Interviewer: The target is a bacterial protein with a transcription factor CBF/NF-Y/archaeal histone domain, and the starting design is an 84-residue minibinder.

Target sequence: MPEALSITKPGTVETFMKANTDLRIAADALKEFQKQLDTLALSITKEAAKQAQAADRTTIMAADVKAAMTAVTGSTSDLPYLFRQLEKLTAKETADLSTLIQKWISTH

Starting binder: SSPRARAKFDREYRQLMGAAARYMSRIASRIATDRAELARLRAEGPEENKDKIAEVKGYIESFEGAYGILDNDSIELEAHYNAN

A model of the two together, with the target as the first chain:
Amino acid sequence: MPEALSITKPGTVETFMKANTDLRIAADALKEFQKQLDTLALSITKEAAKQAQAADRTTIMAADVKAAMTAVTGSTSDLPYLFRQLEKLTAKETADLSTLIQKWISTH
Amino acid sequence: SSPRARAKFDREYRQLMGAAARYMSRIASRIATDRAELARLRAEGPEENKDKIAEVKGYIESFEGAYGILDNDSIELEAHYNAN
């Protein structure tokens, strides 16, 4: 399988977006929308697998997907968890990029 | 010294500046979202949501710190580029 399988096709996403707004949609906005959906789908899949495993199952069921959707997208009760996960990612990404920038400065 | 080396230097600078700008833009968007959530929690009930309000404020502070790090790096990177 290809490394990065998208769950959407550009034409489908564009048609959907145009049906729900009067604004123009830039091509890079369309691509970013697809990337965000793929990221969300991956997160839901991983969380649903954790839900099934916690129940000693080897099959992801609809209830696992529903629980994963709530956990990943958040309700008000889930916001602290989502903030903690995103904070960790942003902090690591920031540190990695900062290190790369400083290394580049020192070697060029 | 060579034109190829100069071109590589310029390209890498642009790539790093672009990456910093993209991450800073993502962080700024998240701070805006967190501030909207903070306002909602306060409107719903500041005492009832006291712990959640404190938690969201902590996240905002962390994101502001990350933004500041990249902003400072960008300033240093641009100064270095302009000096060379």
């Amino acid at each position: 399988m290809p490394e990065a399988l998208s769950i959407t096709k550009p034409g489908t996403v564009e048609t959907f977006m145009k049906a729900n707004t009067d604004l123009r949609i830039a091509a890079d906005a369309l691509k970013e929308f697809q990337k965000q959906l793929d990221t969300l789908a991956l997160s839901i899949t991983k969380e649903a697998a954790k839900q099934a495993q916690a129940a000693d199952r080897t099959t992801i069921m609809a209830a696992d997907v529903k629980a994963a959707m709530t956990a990943v997208t958040g309700s008000t009760s889930d916001l602290p968890y989502l903030f903690r996960q995103l904070e960790k990612l942003t902090a690591k990404e920031t540190a990695d990029l900062s290190t790369l920038i400083q290394k580049w400065i020192s070697t060029h | 010294s060579s034109p190829r080396a100069r071109a590589k230097f310029d390209r890498e600078y642009r790539q790093l500046m672009g990456a910093a700008a993209r991450y800073m833009s993502r962080i700024a968007s998240r701070i805006a979202t967190d501030r909207a959530e903070l306002a909602r929690l306060r409107a719903e009930g500041p005492e009832e949501n006291k712990d959640k309000i404190a938690e969201v404020k902590g996240y905002i502070e962390s994101f502001e710190g990350a933004y500041g790090i990249l902003d400072n790096d960008s300033i240093e990177l641009e100064a270095h580029y302009n000096a060379n």

Where do they meet?

Designer: Two binder helices lie along the target's mostly helical C-terminal region. There the target presents hydrophobic side chains, including Phe83, Leu97, Ile101 and Trp104, among polar ones such as Glu87, Thr90 and Thr94. All the structures and effects here are computational predictions, not measurements.

Interviewer: What happens when Ala66, in the binder's second helix, goes to Gln?

Designer: Computed binding stays about level. Alanine touches target Thr94, while glutamine also reaches Thr90 and Ala91, hydrogen bonding to Thr94 and the Ala91 backbone. The cost of taking an amide out of water may offset those bonds. The start remains the incumbent, the best design so far and the basis for the next mutation.

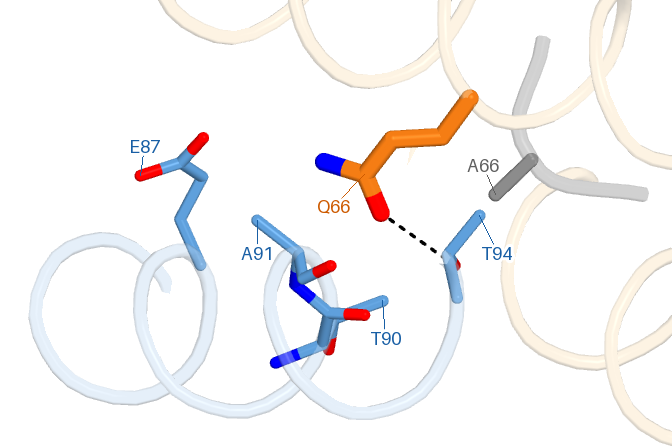
Ala66 to Gln near target Glu87, Thr90, Ala91 and Thr94, with the old side chain gray, the new one orange and target residues blue. Throughout, dashed lines are the polar contacts of just the one model drawn; the description keeps to bonds found in a majority of the models.

Interviewer: And Asp34 to Leu, in the first helix?

Designer: That design is predicted to bind more tightly and becomes the incumbent. Aspartate has no lasting contact, whereas leucine rests against target Phe83, probably suiting the ring better than a charge does. Binder Thr33 also meets Phe83, binder Phe63 reaches target Leu86, and binder Arg30 hydrogen bonds to target Thr90.

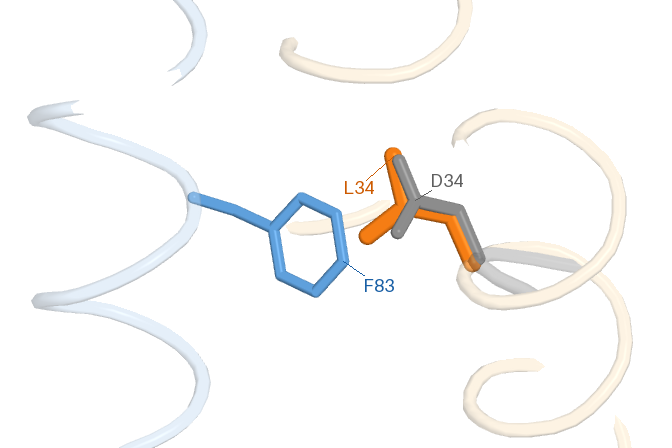
Asp34 to Leu beside target Phe83, with the old binder overlaid on the new pose.

Interviewer: What about Ser29 to Glu?

Designer: Expected affinity hardly moves. Neither side chain engages the target consistently from this first-helix position, so the added charge seems to have no partner.

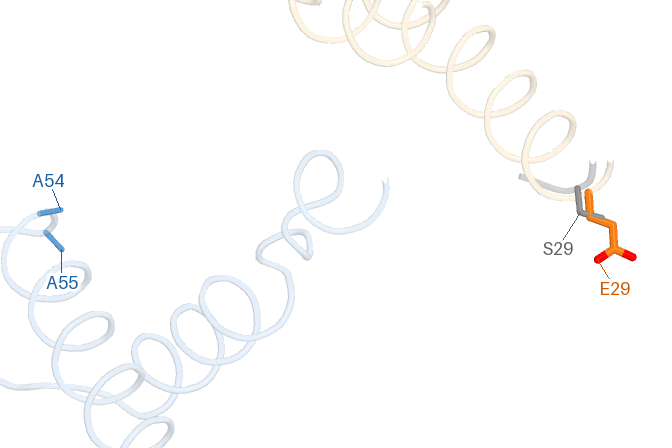
Ser29 to Glu, shown with target Ala54 and Ala55.

Interviewer: Phe9 to Tyr, early in that helix?

Designer: Predicted binding is much the same. Both rings lie against target Trp104 and His108, and the hydroxyl adds no hydrogen bond to the target. Phe9 stays.

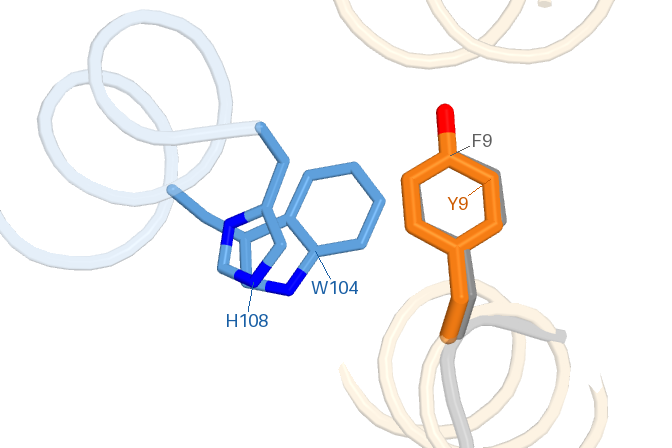
Phe9 to Tyr beside target Trp104 and His108.

Interviewer: How does Leu70 to Ile fare, in the second helix?

Designer: It leaves computed binding about where it is. Isoleucine keeps target Thr94 and Leu97 and adds Ser98. Binder Tyr23 gains hydrogen bonds to target Thr90 and Thr94, but binder Leu16 and Ala19 lose target Ile101 and Leu97, respectively. Gains and losses may cancel.

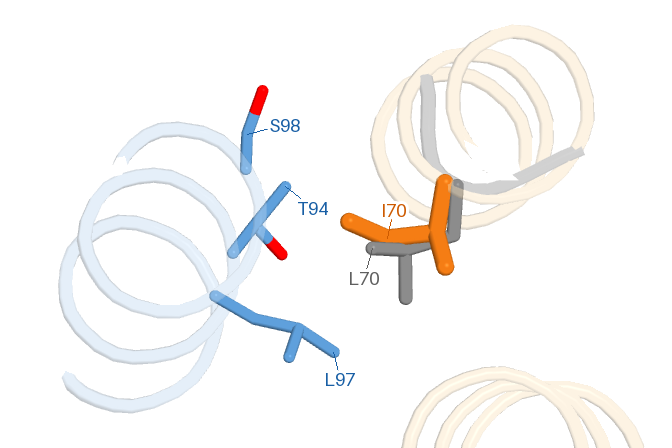
Leu70 to Ile among target Thr94, Leu97 and Ser98.

Interviewer: Suppose Glu12 to Leu comes together with Phe63 to Gln.

Designer: The pair is predicted to bind far more weakly and is dropped. In the first helix, Leu12 still touches target Trp104 but lacks glutamate's hydrogen bond to it. In the second, Phe63 spans target Phe83, Leu86, Glu87 and Thr90, whereas glutamine keeps only Thr90, with a hydrogen bond. Uncovering that hydrophobic patch is a plausible cause, though neither mutation is seen alone.

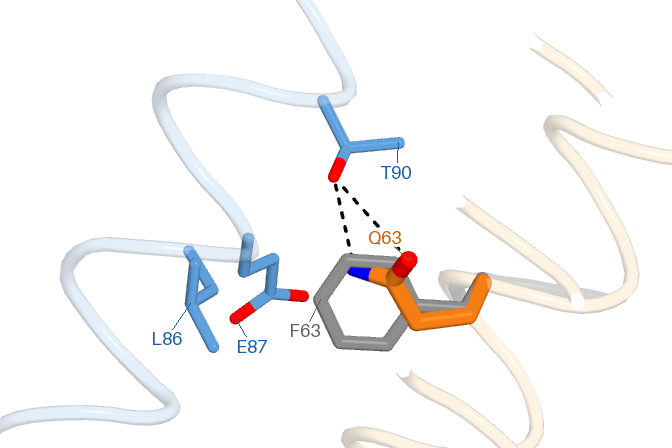
Phe63 to Gln near target Leu86, Glu87 and Thr90.

Interviewer: What does Leu16 to Tyr do?

Designer: It makes little difference to predicted affinity. From the first helix, either residue meets target Leu100, Ile101 and Trp104. The larger ring finds no new partner, and binder Tyr13 loses its contact with Trp104.

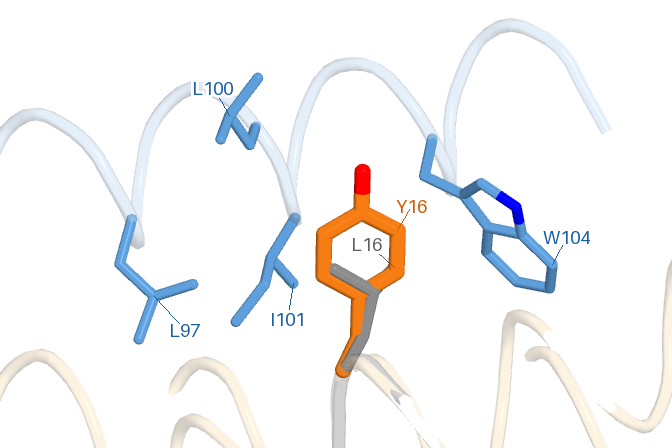
Leu16 to Tyr beside target Leu97, Leu100, Ile101 and Trp104.

Interviewer: And Phe9 to Ile?

Designer: Computed binding holds steady. Isoleucine keeps target Trp104 and His108, suggesting that an aromatic ring is optional here. Binder His80 trades its contact with target Trp104 for one with His108 and a hydrogen bond to the Ile105 backbone.

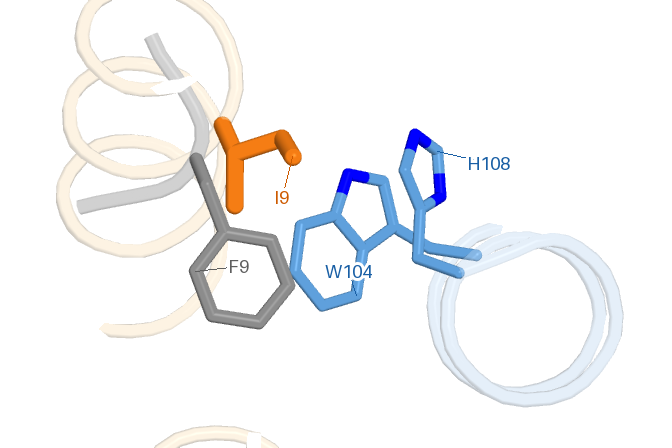
Phe9 to Ile next to target Trp104 and His108.

Interviewer: How about Glu12 to Ile with Asp73 to Glu?

Designer: Together they are expected to reduce affinity, so neither is kept. Ile12 touches target Trp104 without the hydrogen bond. In the second helix, Glu73 preserves aspartate's bonds to target Ser98 and Gln102 and also leans against Gln102, while binder Leu77 loses target Ile105. Both designs replacing Glu12 suffer, hinting that its bond matters, but each carries another mutation.

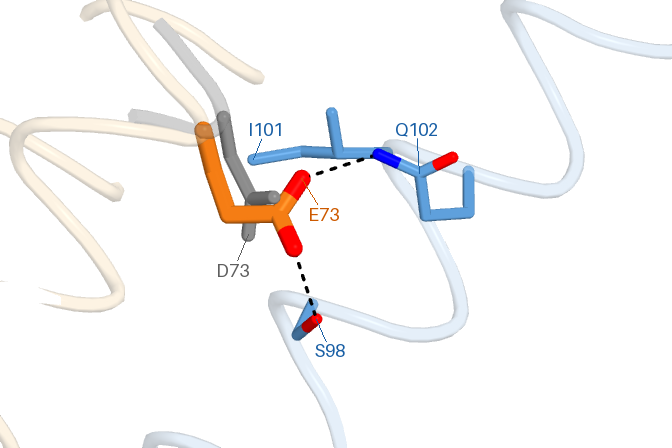
Asp73 to Glu among target Ser98, Ile101 and Gln102.

Interviewer: What comes of Leu16 to Lys?

Designer: The design is predicted to bind about as well as the incumbent. Lysine keeps target Trp104 but gives up Leu100 and Ile101, and binder Tyr13 loses Trp104. The contacts don't explain why this costs so little.

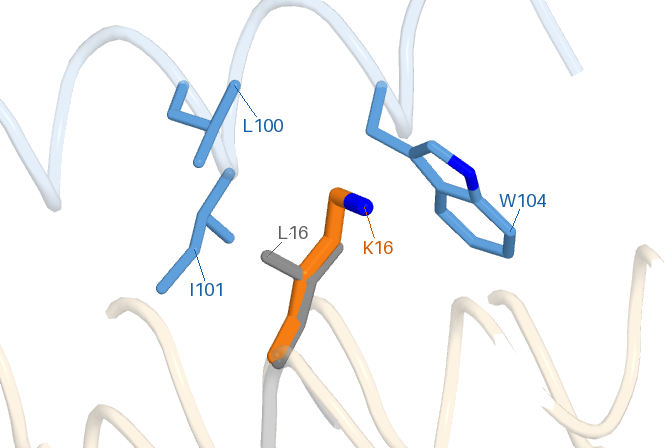
Leu16 to Lys near target Leu100, Ile101 and Trp104.

Interviewer: Arg26 to Lys, further along the first helix?

Designer: There is no clear change in computed binding. Arginine's salt bridge to target Glu93 disappears, and lysine finds no stable partner. Binder Tyr23 leaves target Leu97 and hydrogen bonds to Glu93, which may compensate.

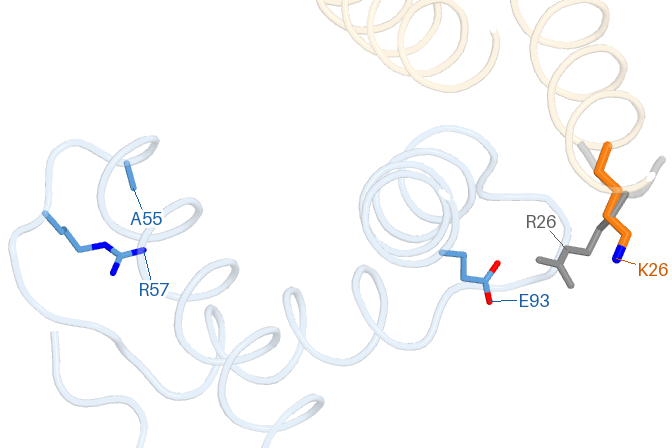
Arg26 to Lys, shown with target Ala55, Arg57 and Glu93.

Interviewer: And Arg30 to Tyr, a turn beyond it?

Designer: Computed binding goes up, and Tyr30 joins Leu34 in the incumbent. Arginine touches target Leu86 and hydrogen bonds to Thr90. Tyrosine gives up that bond and lies against both Phe83 and Leu86. A broad ring probably covers this hydrophobic patch better than a flexible, charged chain.

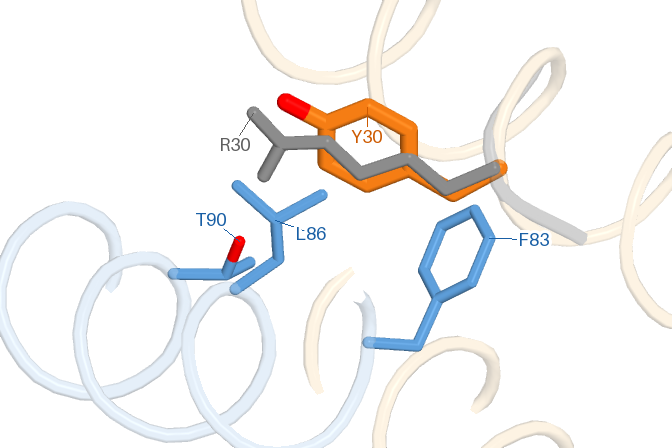
Arg30 to Tyr beside target Phe83, Leu86 and Thr90.

Interviewer: What about Tyr13 to Trp plus Ala20 to Tyr, both in the first helix?

Designer: Computed binding goes down sharply, and the incumbent stands. Trp13 sits against target Trp104, which tyrosine only grazes. Ala20 brushes target Leu97 and Ile101, and Tyr20 brushes just Leu97. Binder Glu12 and Tyr23 gain hydrogen bonds, but binder Leu16 and Ala19 lose target Ile101 and Leu97, respectively. The added bulk may disturb the fit, though similar losses are tolerated with Leu70 to Ile, so the contacts leave the size of the drop unexplained.

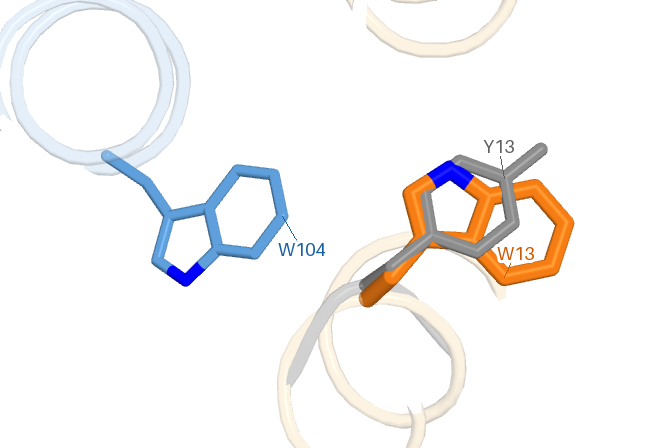
Tyr13 to Trp next to target Trp104.

Interviewer: How does Ala66 to Gln behave in the current incumbent?

Designer: Again predicted affinity is essentially unchanged, so alanine stays. Glutamine extends from target Thr94 to Thr90 and Ala91, hydrogen bonding to both threonines and the Ala91 backbone. Binder Tyr30 gains contact with Thr90 as binder Ile27 loses it.

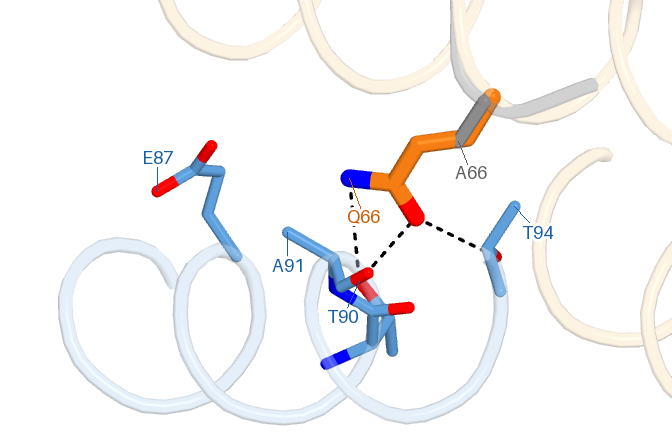
Ala66 to Gln among target Glu87, Thr90, Ala91 and Thr94.

Interviewer: And Tyr23 to Leu together with Ala66 to Gln?

Designer: This combination is expected to enhance affinity, and both mutations enter the incumbent. In the first helix, Tyr23 touches target Glu93 and Leu97, while leucine meets Thr90, Glu93 and Thr94. Gln66 again contacts target Thr90, Ala91 and Thr94, now hydrogen bonding to Thr90 and the Glu87 backbone, and binder Tyr30 reaches Thr90. Since Gln66 alone is neutral, Leu23 appears necessary for the gain, either by itself or by fitting with glutamine around the threonines.

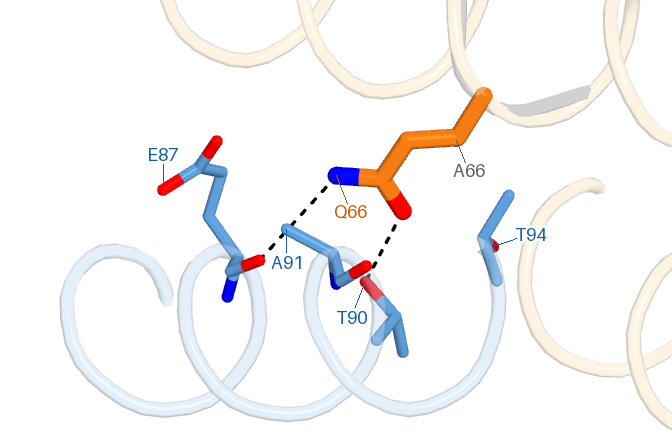
Ala66 to Gln in the paired design, near target Glu87, Thr90, Ala91 and Thr94.

Interviewer: What happens with Leu16 to Arg?

Designer: Modelled binding is about equal. Leucine here touches target Ile101 and Trp104, and arginine adds Leu100. The hydrocarbon part of its side chain may stand in for leucine.

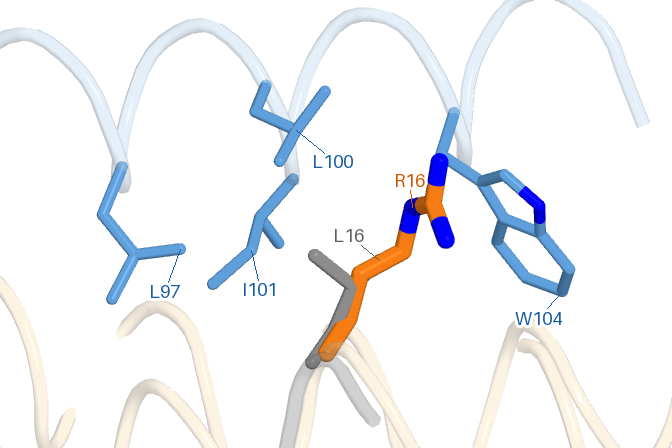
Leu16 to Arg beside target Leu97, Leu100, Ile101 and Trp104.

Interviewer: Tyr59 to Lys, in the second helix?

Designer: Predicted affinity stays close to the incumbent's. Tyrosine lies along target Pro80, Phe83 and Arg84 and hydrogen bonds to the Pro80 backbone. Lysine loses Pro80 but forms a salt bridge with target Glu87, while binder Phe63 loses target Thr90. It looks like an even trade.

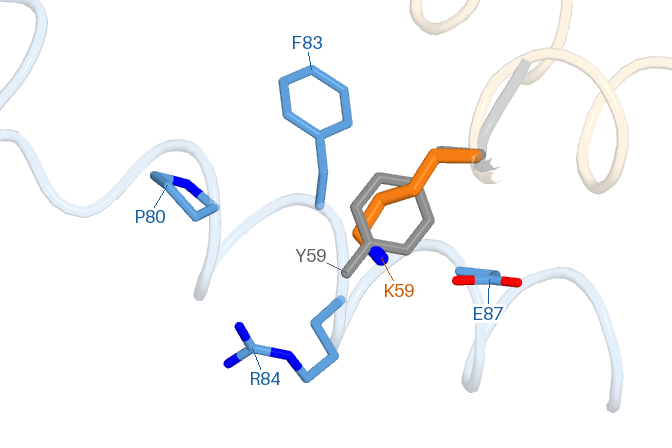
Tyr59 to Lys among target Pro80, Phe83, Arg84 and Glu87.

Interviewer: And Leu16 to Ser?

Designer: Computed binding barely shifts. Serine loses target Trp104 and only skims Leu100 and Ile101, and binder Tyr13 also leaves Trp104. With tyrosine, lysine and arginine tolerated too, position 16 seems to contribute less than its contacts suggest.

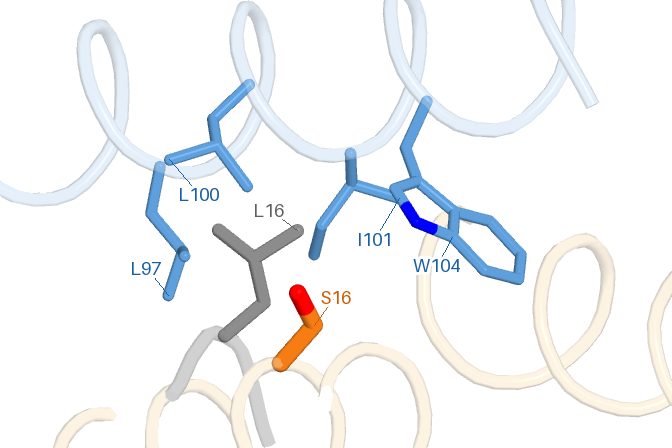
Leu16 to Ser near target Leu97, Leu100, Ile101 and Trp104.

Interviewer: What does Gln66 to Met do?

Designer: It is expected to leave affinity much as it is, so glutamine stays. Methionine covers target Glu87, Thr90, Ala91 and Thr94 without glutamine's hydrogen bonds, and binder Tyr30 loses Thr90. Those bonds appear replaceable by nonpolar contact of similar reach.

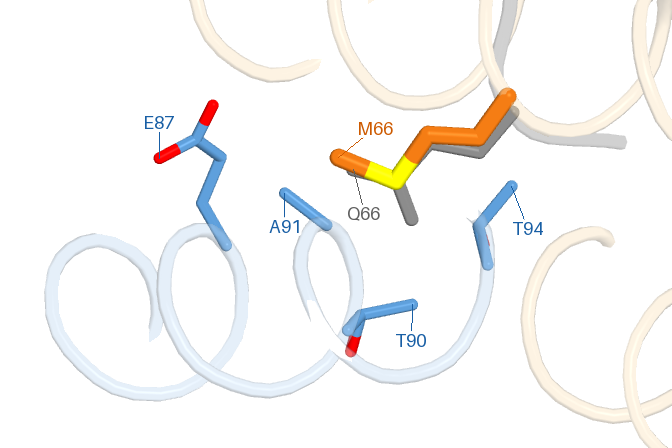
Gln66 to Met beside target Glu87, Thr90, Ala91 and Thr94.

Interviewer: Which design ranks highest overall?

Designer: The one carrying Tyr23 to Leu, Arg30 to Tyr, Asp34 to Leu and Ala66 to Gln. It is predicted to bind far more tightly than the start, and its interface is modelled with confidence.

Its sequence is: SSPRARAKFDREYRQLMGAAARLMSRIASYIATLRAELARLRAEGPEENKDKIAEVKGYIESFEGQYGILDNDSIELEAHYNAN

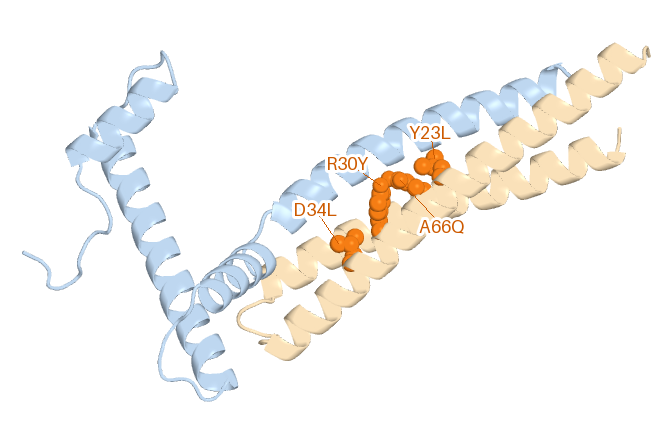
The whole final complex, with the target pale blue, the binder pale orange and side chains that differ from the start as orange spheres.

Interviewer: So what does this target want from a binder?

Designer: The predictions favor hydrophobic cover over target Phe83 and Leu86, supplied by binder Leu34 and the rings of Tyr30 and Phe63. Around target Thr90 and Thr94, they favor binder Leu23 alongside glutamine or methionine at 66. Toward the target's C-terminus, the best design keeps binder Glu12 hydrogen bonded to target Trp104, and binder Asp73 to target Ser98 and Gln102, with nonpolar side chains at binder positions 9, 70 and 77.

Binder position 16 accepts varied chemistry, and 26 and 59 accept lysine. The predictions disfavor a nonpolar residue at 12 combined with Gln63 or Glu73, and enlarging 13 and 20 together. Extra hydrogen bonds alone need not raise computed binding; the clearest gains from single mutations come from replacing charged side chains with hydrophobic or aromatic ones beside target Phe83.